# Reshaping an antibody interface against an HNH motif protein

The target is an HNH endonuclease signature motif containing protein from Peptostreptococcus porci, possibly a single domain of it, and the binder is an antibody Fv. Nothing here is measured: all structures and outcomes are computed predictions.

Target sequence: MDNKTLQKLINWTREGKTYRCYQLNQWRGKNGIRNQALARDRYECQDCAKLGKYSKAVEVHHIKELKTHPHLFLNLDNVVCLCKECHNKRHDRDQRGGSKKIKKFENIERW

Starting design: VH: DVQLQESGPGLVKPSQSLSLTCTVTGYSISRIGYWNWIRQFPGNELEWMGYIRSSGYTIYNPSLKSRISITRDTSKNQFFLQLNPVTTEDTATYYCARYDRRSSQLEYWGQGTLVTVSA VL: DIKMTQSPSLMSASPGEKVTMTCSASSSVNLLYWYQQKPRSSPKPWIYLTSNLASGVPARFSGSGSGTSYSLTISSMEAEDAATYYCQQSYSRPETFGAGTKLEIK

The two are predicted to dock like this:
């Protein structure tokens, strides 16, 4: 990722405009990180797969969040593919208070 | 250098069970991966049969659902196909293949083994 | 199941000619894969993620398309390109292949 893109991510995040980060061609384009991650994970939810279950992945979740690690936003190793339910479960844990404590030390649930 | 090699009987009678082995070298099947069986019919049509993940989780083609089983033995670095019962329509060349997560495709294929189902 | 339809089923080209073959899906598949197969050999990865060349694939090959409509193009036919080409989707289970386009040298 070049410095110009990194600065855009930082600025948009500070401005409360994180939706613009997800509109970047490097993220949502045909060869963007979202499509690469979904193909890598064969459109299977990875949290369901750990439980021996199949569910179609429809969300691409950042392990280390954009706010604290903007330099990892376009890193394929920093994303995991999830079904809607598992994505919501991770979101709910982050919001319910794990966010206050986990944001310091949790590597996998910082979204 | 991942290598896959199919083995098993080349001739099976109708109503019996087809059993094939895929032997993997250069990569542990216990590591994250998708271990596939694909077959190619005499008319050259390709059919994805299913896969087994490193966790032991399997997904099968619905067209084969009650007839197919894919299993593994991590100590021998092998995974297996069972198709039971078979008919003459199951005559095909059978391939094992590994899905590579980096290139997001079936990158590594065995050489294939022809299985003929006839009385 | 998502049906993959390849066209034409058989084609010929002289050395130096531009070759284009198509693959259409019965519903959107997001990204497409191509395999090359020669007689008595297993399929080889050829194009992945619609437009990326697999290792060792000559630069004269290209892939394009989106949604339900995809193509493989050879900018200048060479004798070694004579083979059968299969498209594949892995967006939905079961994964499915096209019936192939057999490409012959004139």

Binder residues carry H: for the heavy chain or L: for the light chain, and target residues have no prefix. Numbering runs sequentially along each chain.

The starting design sits on a stretch of helices and loops, closing around target R42. H:Y34, H:Y51 and H:Y99 lie against this arginine, and L:E95 forms a salt bridge with it. Nearby E44 pairs with H:R53 and L:R93. Heavy CDR2 covers G52 to Y54, heavy CDR3 meets A39 to D41, and light CDR1 reaches N35 and Y43. Each round mutates the baseline, the best design so far, and is judged against it.

## Around R42 and Y43

Round 1 combines H:Y51E and L:S92T. H:Y51 rests against R42 and hydrogen bonds to E44, while L:S92 grazes K56. Given these mutations, predicted binding drops, and the baseline stands. The glutamate forms a salt bridge with R42 but sits close to the negative E44, and the threonine has no lasting contact. Repulsion and the missing ring may outweigh the new ion pair.

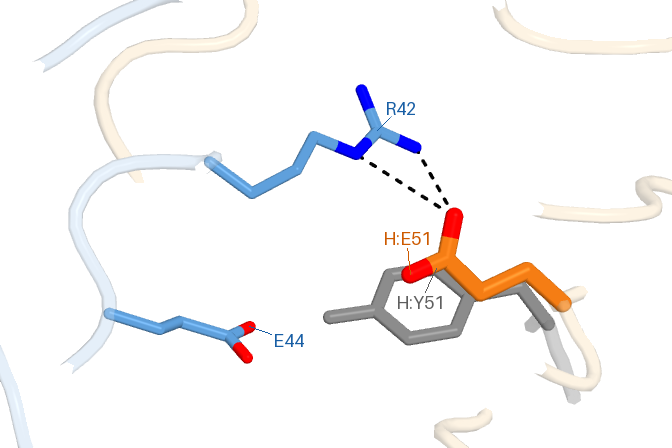
H:Y51E beside target R42 and E44, with the old side chain in gray, the new one in orange and target residues in blue. Only one of the repeated predictions is pictured each time, with dashes for its possible hydrogen bonds; the text follows the consensus of the predictions, so the two can differ.

Round 2 makes L:N30D, at a CDR1 asparagine that hydrogen bonds to N35 and Y43. The mutation is predicted to leave the binder about as potent as the baseline, and it is not kept. Aspartate holds on to Y43 but loses the bond to N35, which suggests that this bond is dispensable.

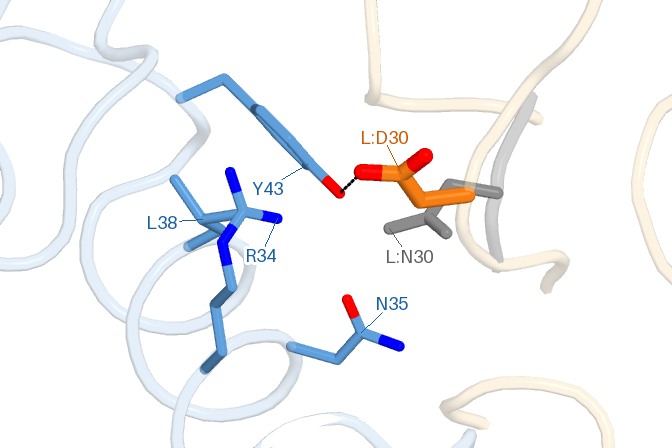
L:N30D with target R34, N35, L38 and Y43.

Round 3 pairs H:Y51A with H:Y99D. Both tyrosines flank R42, the first also bonding to E44 and the second to the backbone of A39. On assessment, the modelled binder falls far short of the baseline and is discarded. Both replacements only skim R42, and heavy CDR2 loses packing against K53 and Y54. Removing two rings at once probably dismantles the arginine's enclosure and loosens the neighboring patch.

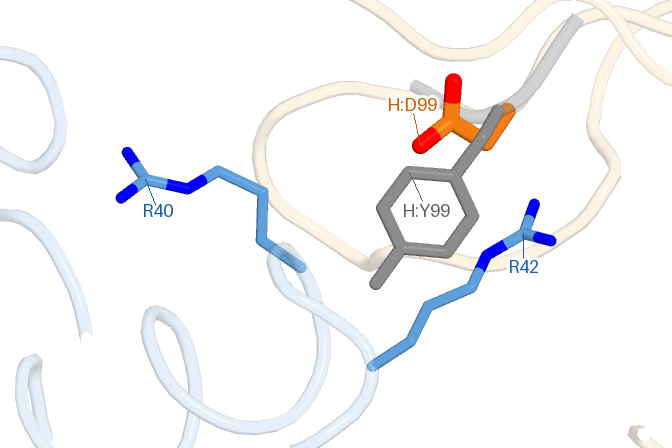
H:Y99D near target R40 and R42, with the old binder laid onto the new pose.

Round 4 tries L:E95Q, at the CDR3 glutamate that pairs with R42. The computed call is that binding is down, so glutamate stays. Glutamine still touches R42 but cannot form the salt bridge, and the bridge from H:R53 to E44 also disappears. Since the two side chains are nearly the same size, the lost charge is the likely cause.

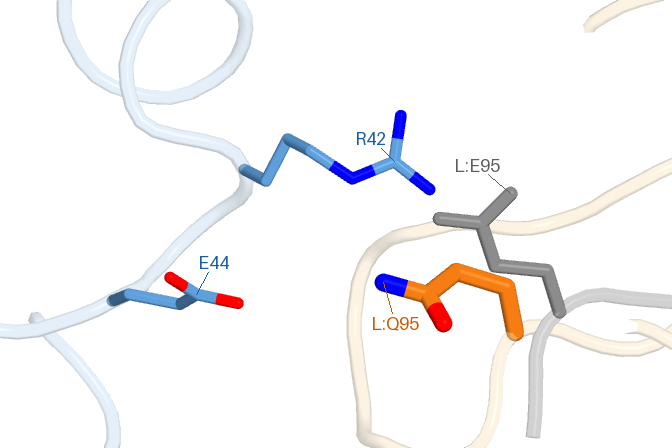
L:E95Q with target R42 and E44.

Round 5 introduces H:N36Q and L:S92Y, at residues that only brush R42 and K56, respectively. The binder carrying them roughly matches the baseline in predicted binding, and neither is retained. Both contacts remain marginal, so the extra bulk apparently finds little to engage.

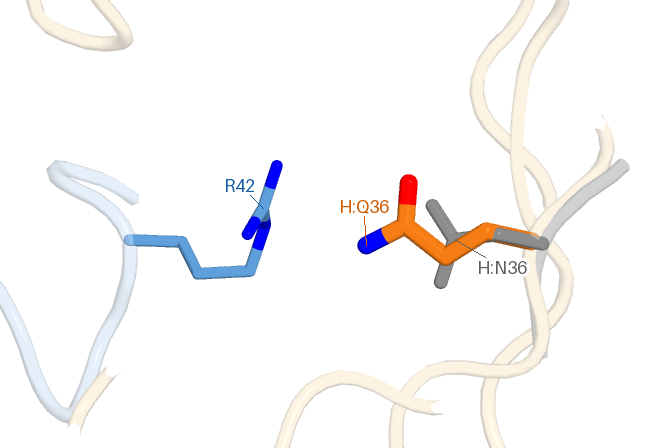
H:N36Q near target R42.

## Heavy CDR2 and the stretch from E44 to K56

Round 6 joins H:R53V to H:I59Y. The arginine bridges to E44, and the isoleucine leans on Y54. With both mutations, modelled binding stays level and the baseline is unchanged. Valine just reaches A49 and tyrosine finds no stable partner, but H:Y34 gains a hydrogen bond to E44, which may compensate.

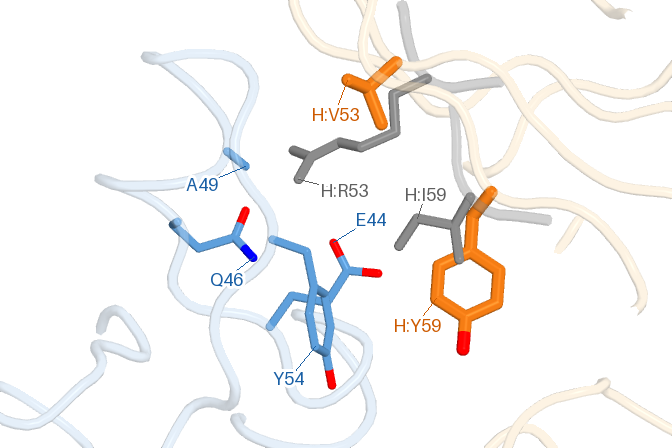
H:R53V and H:I59Y with target E44, Q46, A49 and Y54.

Round 7 changes the same Y54 contact with H:I59L. This is expected to leave the binder about equally potent, and isoleucine stays. Leucine also lies against Y54, as suits a similar hydrophobic side chain. At E44, added packing from H:Y51 may offset a lost salt bridge from H:R53.

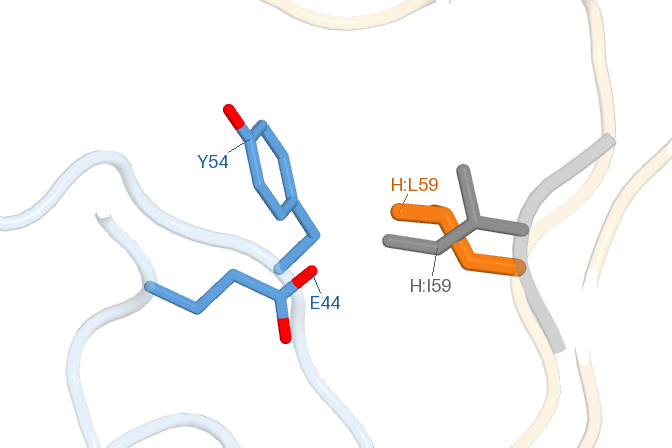
H:I59L with target E44 and Y54.

Round 8 removes two hydroxyls through H:Y51F and L:Y91F. H:Y51 engages R42 and E44, while L:Y91 touches Y43 and K56 and bonds to K56 through its own backbone. The binder is predicted to underperform the baseline, and the pair is dropped. H:F51 keeps only a faint contact with E44, and L:F91 keeps Y43 but loses K56. The missing hydrogen bond to E44 is a plausible cause, though either mutation could contribute.

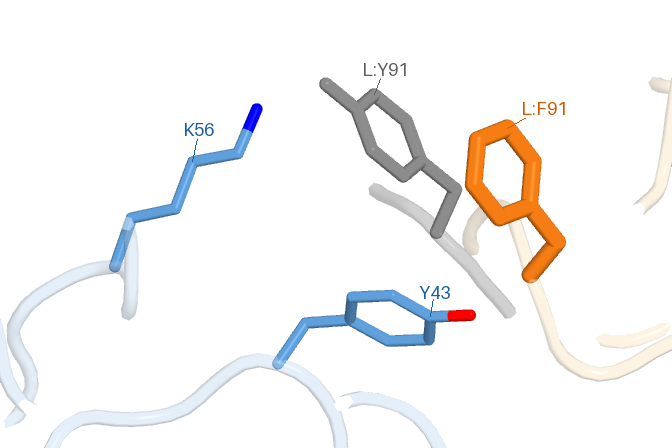
L:Y91F with target Y43 and K56.

Round 9 makes H:Y57I, where tyrosine spans G52, K53 and Y54 and bonds to the Y54 backbone. The prediction is that binding is flat, so the baseline remains. Isoleucine covers only G52, suggesting that the ring's wider footprint adds little net benefit.

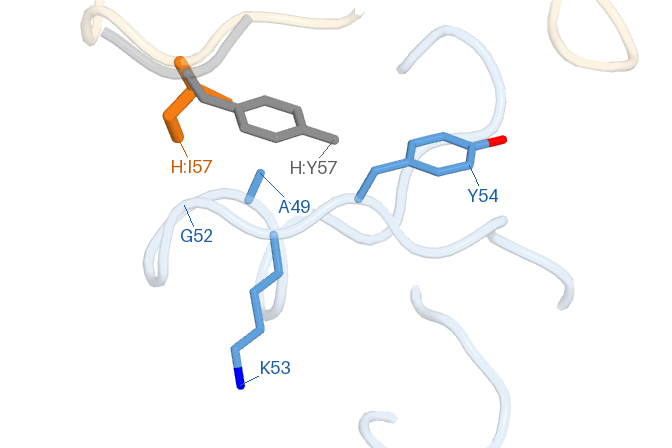
H:Y57I with target A49, G52, K53 and Y54.

## The helix from N35 to D41 and its neighbors

Round 10 tries L:L31F, at a CDR1 leucine resting on N35. The binder carrying it outperforms the baseline in predicted binding and becomes the new baseline. Phenylalanine keeps N35 and extends to A39, one helical turn along. The larger ring probably helps by covering more of the helix, including the alanine's nonpolar methyl group.

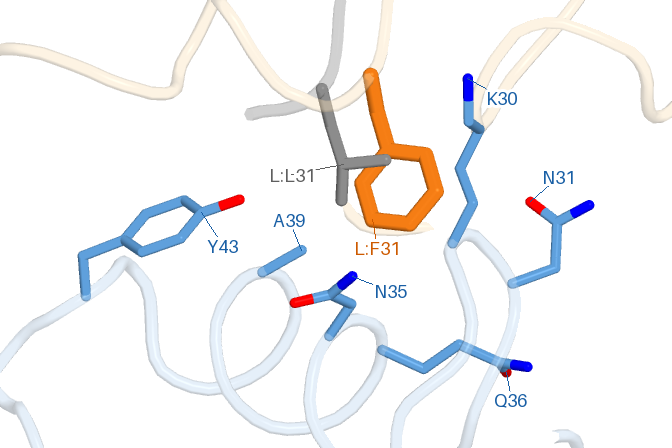
L:L31F with target K30, N31, N35, Q36, A39 and Y43.

Round 11 makes H:Y99F, at the CDR3 tyrosine that flanks R42 and bonds to the A39 backbone. Given this mutation, computed binding rises, and it joins L:L31F in the baseline. The ring stays against R42 without the hydrogen bond, and L:N30 regains a bond to N35 that had lapsed. A buried hydroxyl must repay the cost of leaving water, and this one may not have done so. Unlike the aspartate of round 3, phenylalanine preserves an aromatic face for the arginine.

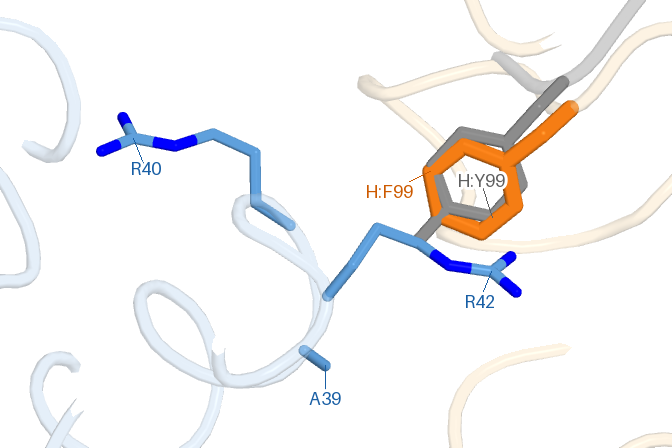
H:Y99F with target A39, R40 and R42.

Round 12 introduces H:S104T, where serine touches A39 and bonds to the R40 backbone. The binder is predicted to be about as potent as the baseline, so serine stays. Threonine lies against both residues but loses the bond, perhaps an even trade. New heavy chain contacts with E109, R110 and W111 at the target's tail bring no evident gain.

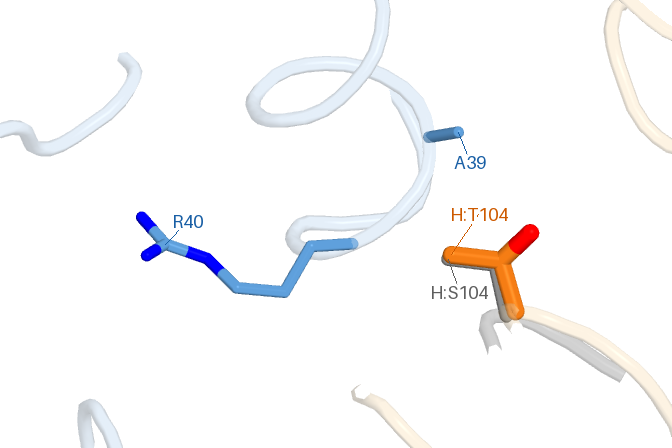
H:S104T with target A39 and R40.

Round 13 tests L:Y91E, whose tyrosine now rests only on Y43. In the prediction, the binder performs like the baseline, and the mutation is set aside. Glutamate still meets Y43, although L:N30 loses its bonds to N35 and Y43. An aromatic ring appears unnecessary at light position 91.

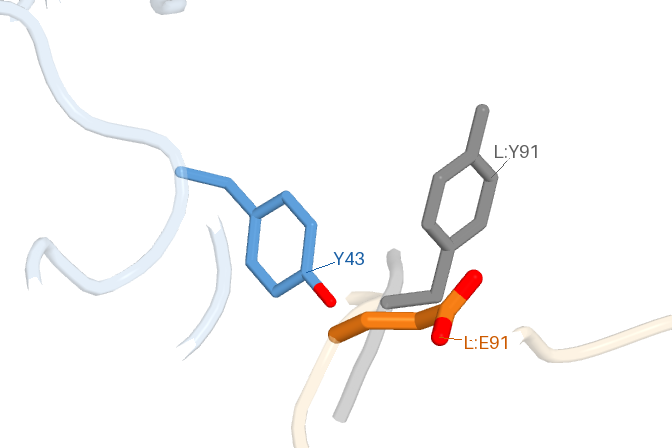
L:Y91E beside target Y43.

## Heavy CDR1, CDR2 and the R42 pocket

Round 14 combines H:Y57F and L:E95D. The tyrosine now covers A49 and G52 to Y54, and the glutamate pairs with R42. The computed call is that binding is up, and both mutations enter the baseline. Phenylalanine covers the same patch, and aspartate keeps the salt bridge. L:S90 gains a hydrogen bond to R42, and H:F99 reaches R40. The shorter acid may seat R42 more snugly, but neither mutation is tested alone.

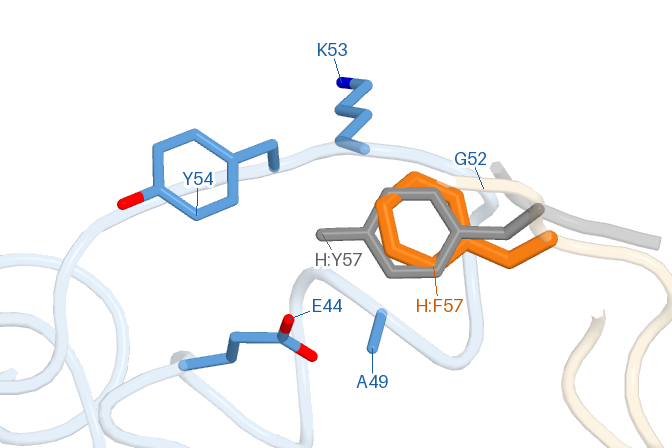
H:Y57F with target E44, A49, G52, K53 and Y54.

Round 15 makes H:I32R, at a CDR1 position with no consistent target contact. Carrying it, the binder is on a par with the baseline in modelled binding, and isoleucine is retained. Arginine finds no partner either, which probably explains the indifference.

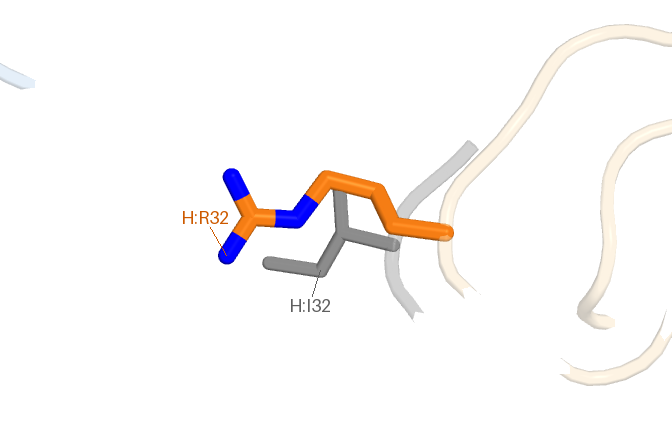
H:I32R, with no target residue close enough to be drawn.

Round 16 pairs H:Y51F with H:I59K, changing the tyrosine at R42 and E44 and the isoleucine at Y54. With these mutations, predicted binding drops, and the baseline holds. Phenylalanine stays on R42 but cannot hydrogen bond to E44, while lysine only grazes E44 and Y54. Round 6 tolerates losing the Y54 contact, so suspicion again falls on the hydroxyl, although the lysine's charge may also matter.

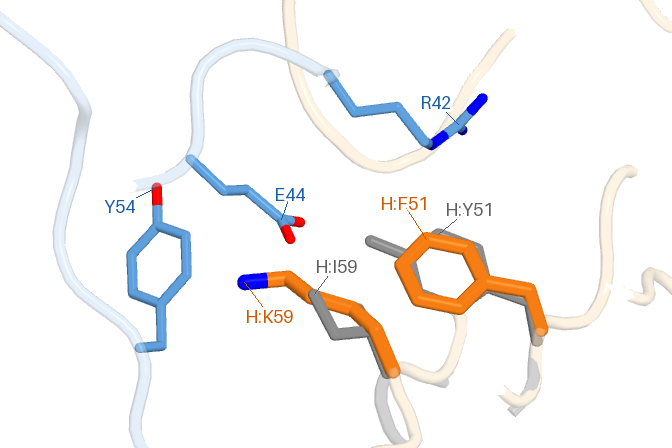
H:Y51F and H:I59K with target R42, E44 and Y54.

Round 17 tries H:F57S, replacing the ring over A49 and G52 to Y54. This is expected to leave binding about as strong as before, and phenylalanine stays. Serine touches only G52, and H:R53 loses a hydrogen bond to Q46. The contacts do not explain why these losses cost so little.

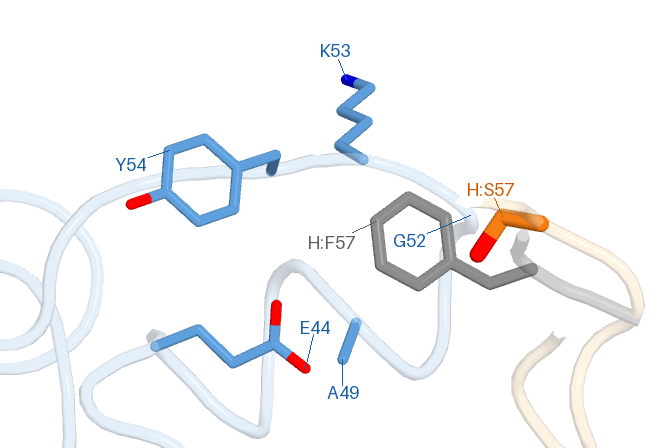
H:F57S with target E44, A49, G52, K53 and Y54.

Round 18 combines H:S55G and H:F57L. The serine lightly brushes A49, and the phenylalanine covers A49 and G52 to Y54. On assessment, the modelled binder outperforms the baseline, and both mutations are carried forward. Leucine keeps the whole patch, while glycine skims A49, K50 and G52. Elsewhere, L:F31 reaches N31 and L:R93 recovers its salt bridge with E44, though the bonds from L:N30 to Y43 and L:S90 to R42 disappear. Glycine's backbone freedom may let the loop settle around the leucine, but their contributions cannot be separated.

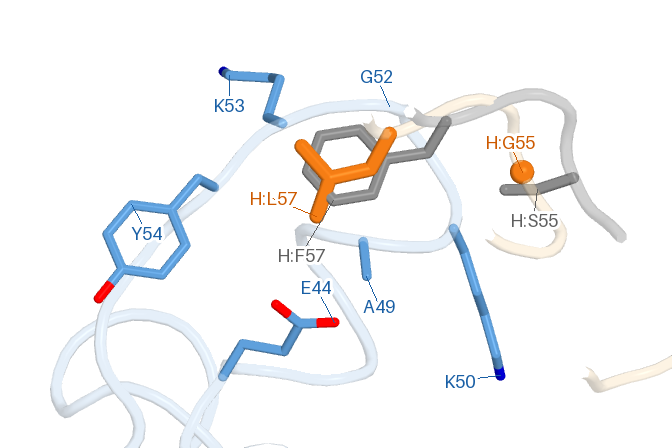
H:F57L and H:S55G with target E44, A49, K50, G52, K53 and Y54.

## The interface as a whole

The best design comes from round 18 and carries H:S55G, H:Y57L, H:Y99F, L:L31F and L:E95D. Its predicted binding is far better than that of the starting design, and its interface is modelled with confidence.

Final design: VH: DVQLQESGPGLVKPSQSLSLTCTVTGYSISRIGYWNWIRQFPGNELEWMGYIRSGGLTIYNPSLKSRISITRDTSKNQFFLQLNPVTTEDTATYYCARFDRRSSQLEYWGQGTLVTVSA VL: DIKMTQSPSLMSASPGEKVTMTCSASSSVNFLYWYQQKPRSSPKPWIYLTSNLASGVPARFSGSGSGTSYSLTISSMEAEDAATYYCQQSYSRPDTFGAGTKLEIK

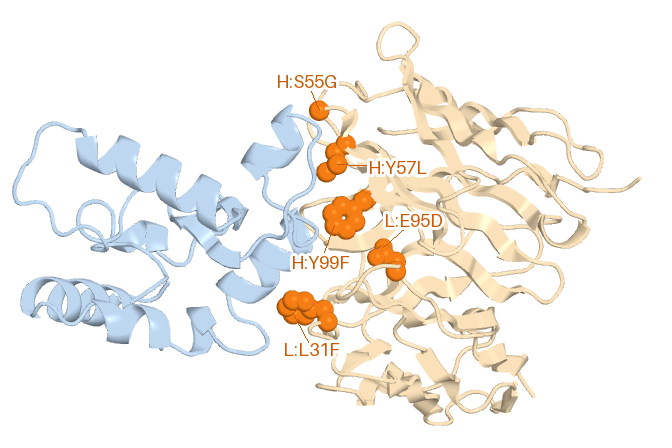
The whole final complex, with the target in pale blue, the binder in pale orange and side chains that differ from the start as orange spheres.

The predictions favor a binder that surrounds R42 with aromatic rings and offers it a negative charge. Heavy positions 34, 51 and 99 supply the rings, with phenylalanine preferred at 99, and light position 95 supplies the acid. Tyrosine is the safest choice at heavy 51, where it also bonds to E44: every design replacing it fares worse, although each carries a second mutation.

Around that center, the predictions favor phenylalanine at light 31, against the helix at N35 and A39. Heavy 57 accepts varied side chains, with leucine alongside glycine at heavy 55 the best combination tried. They offer no reward for added bulk or charge at peripheral sites such as light 92 and heavy 32. The changes to avoid are neutralizing the acid at light 95, stripping the rings from around R42, and replacing the hydrogen bond donor at heavy 51, whether with a nonpolar group or with an acid facing E44.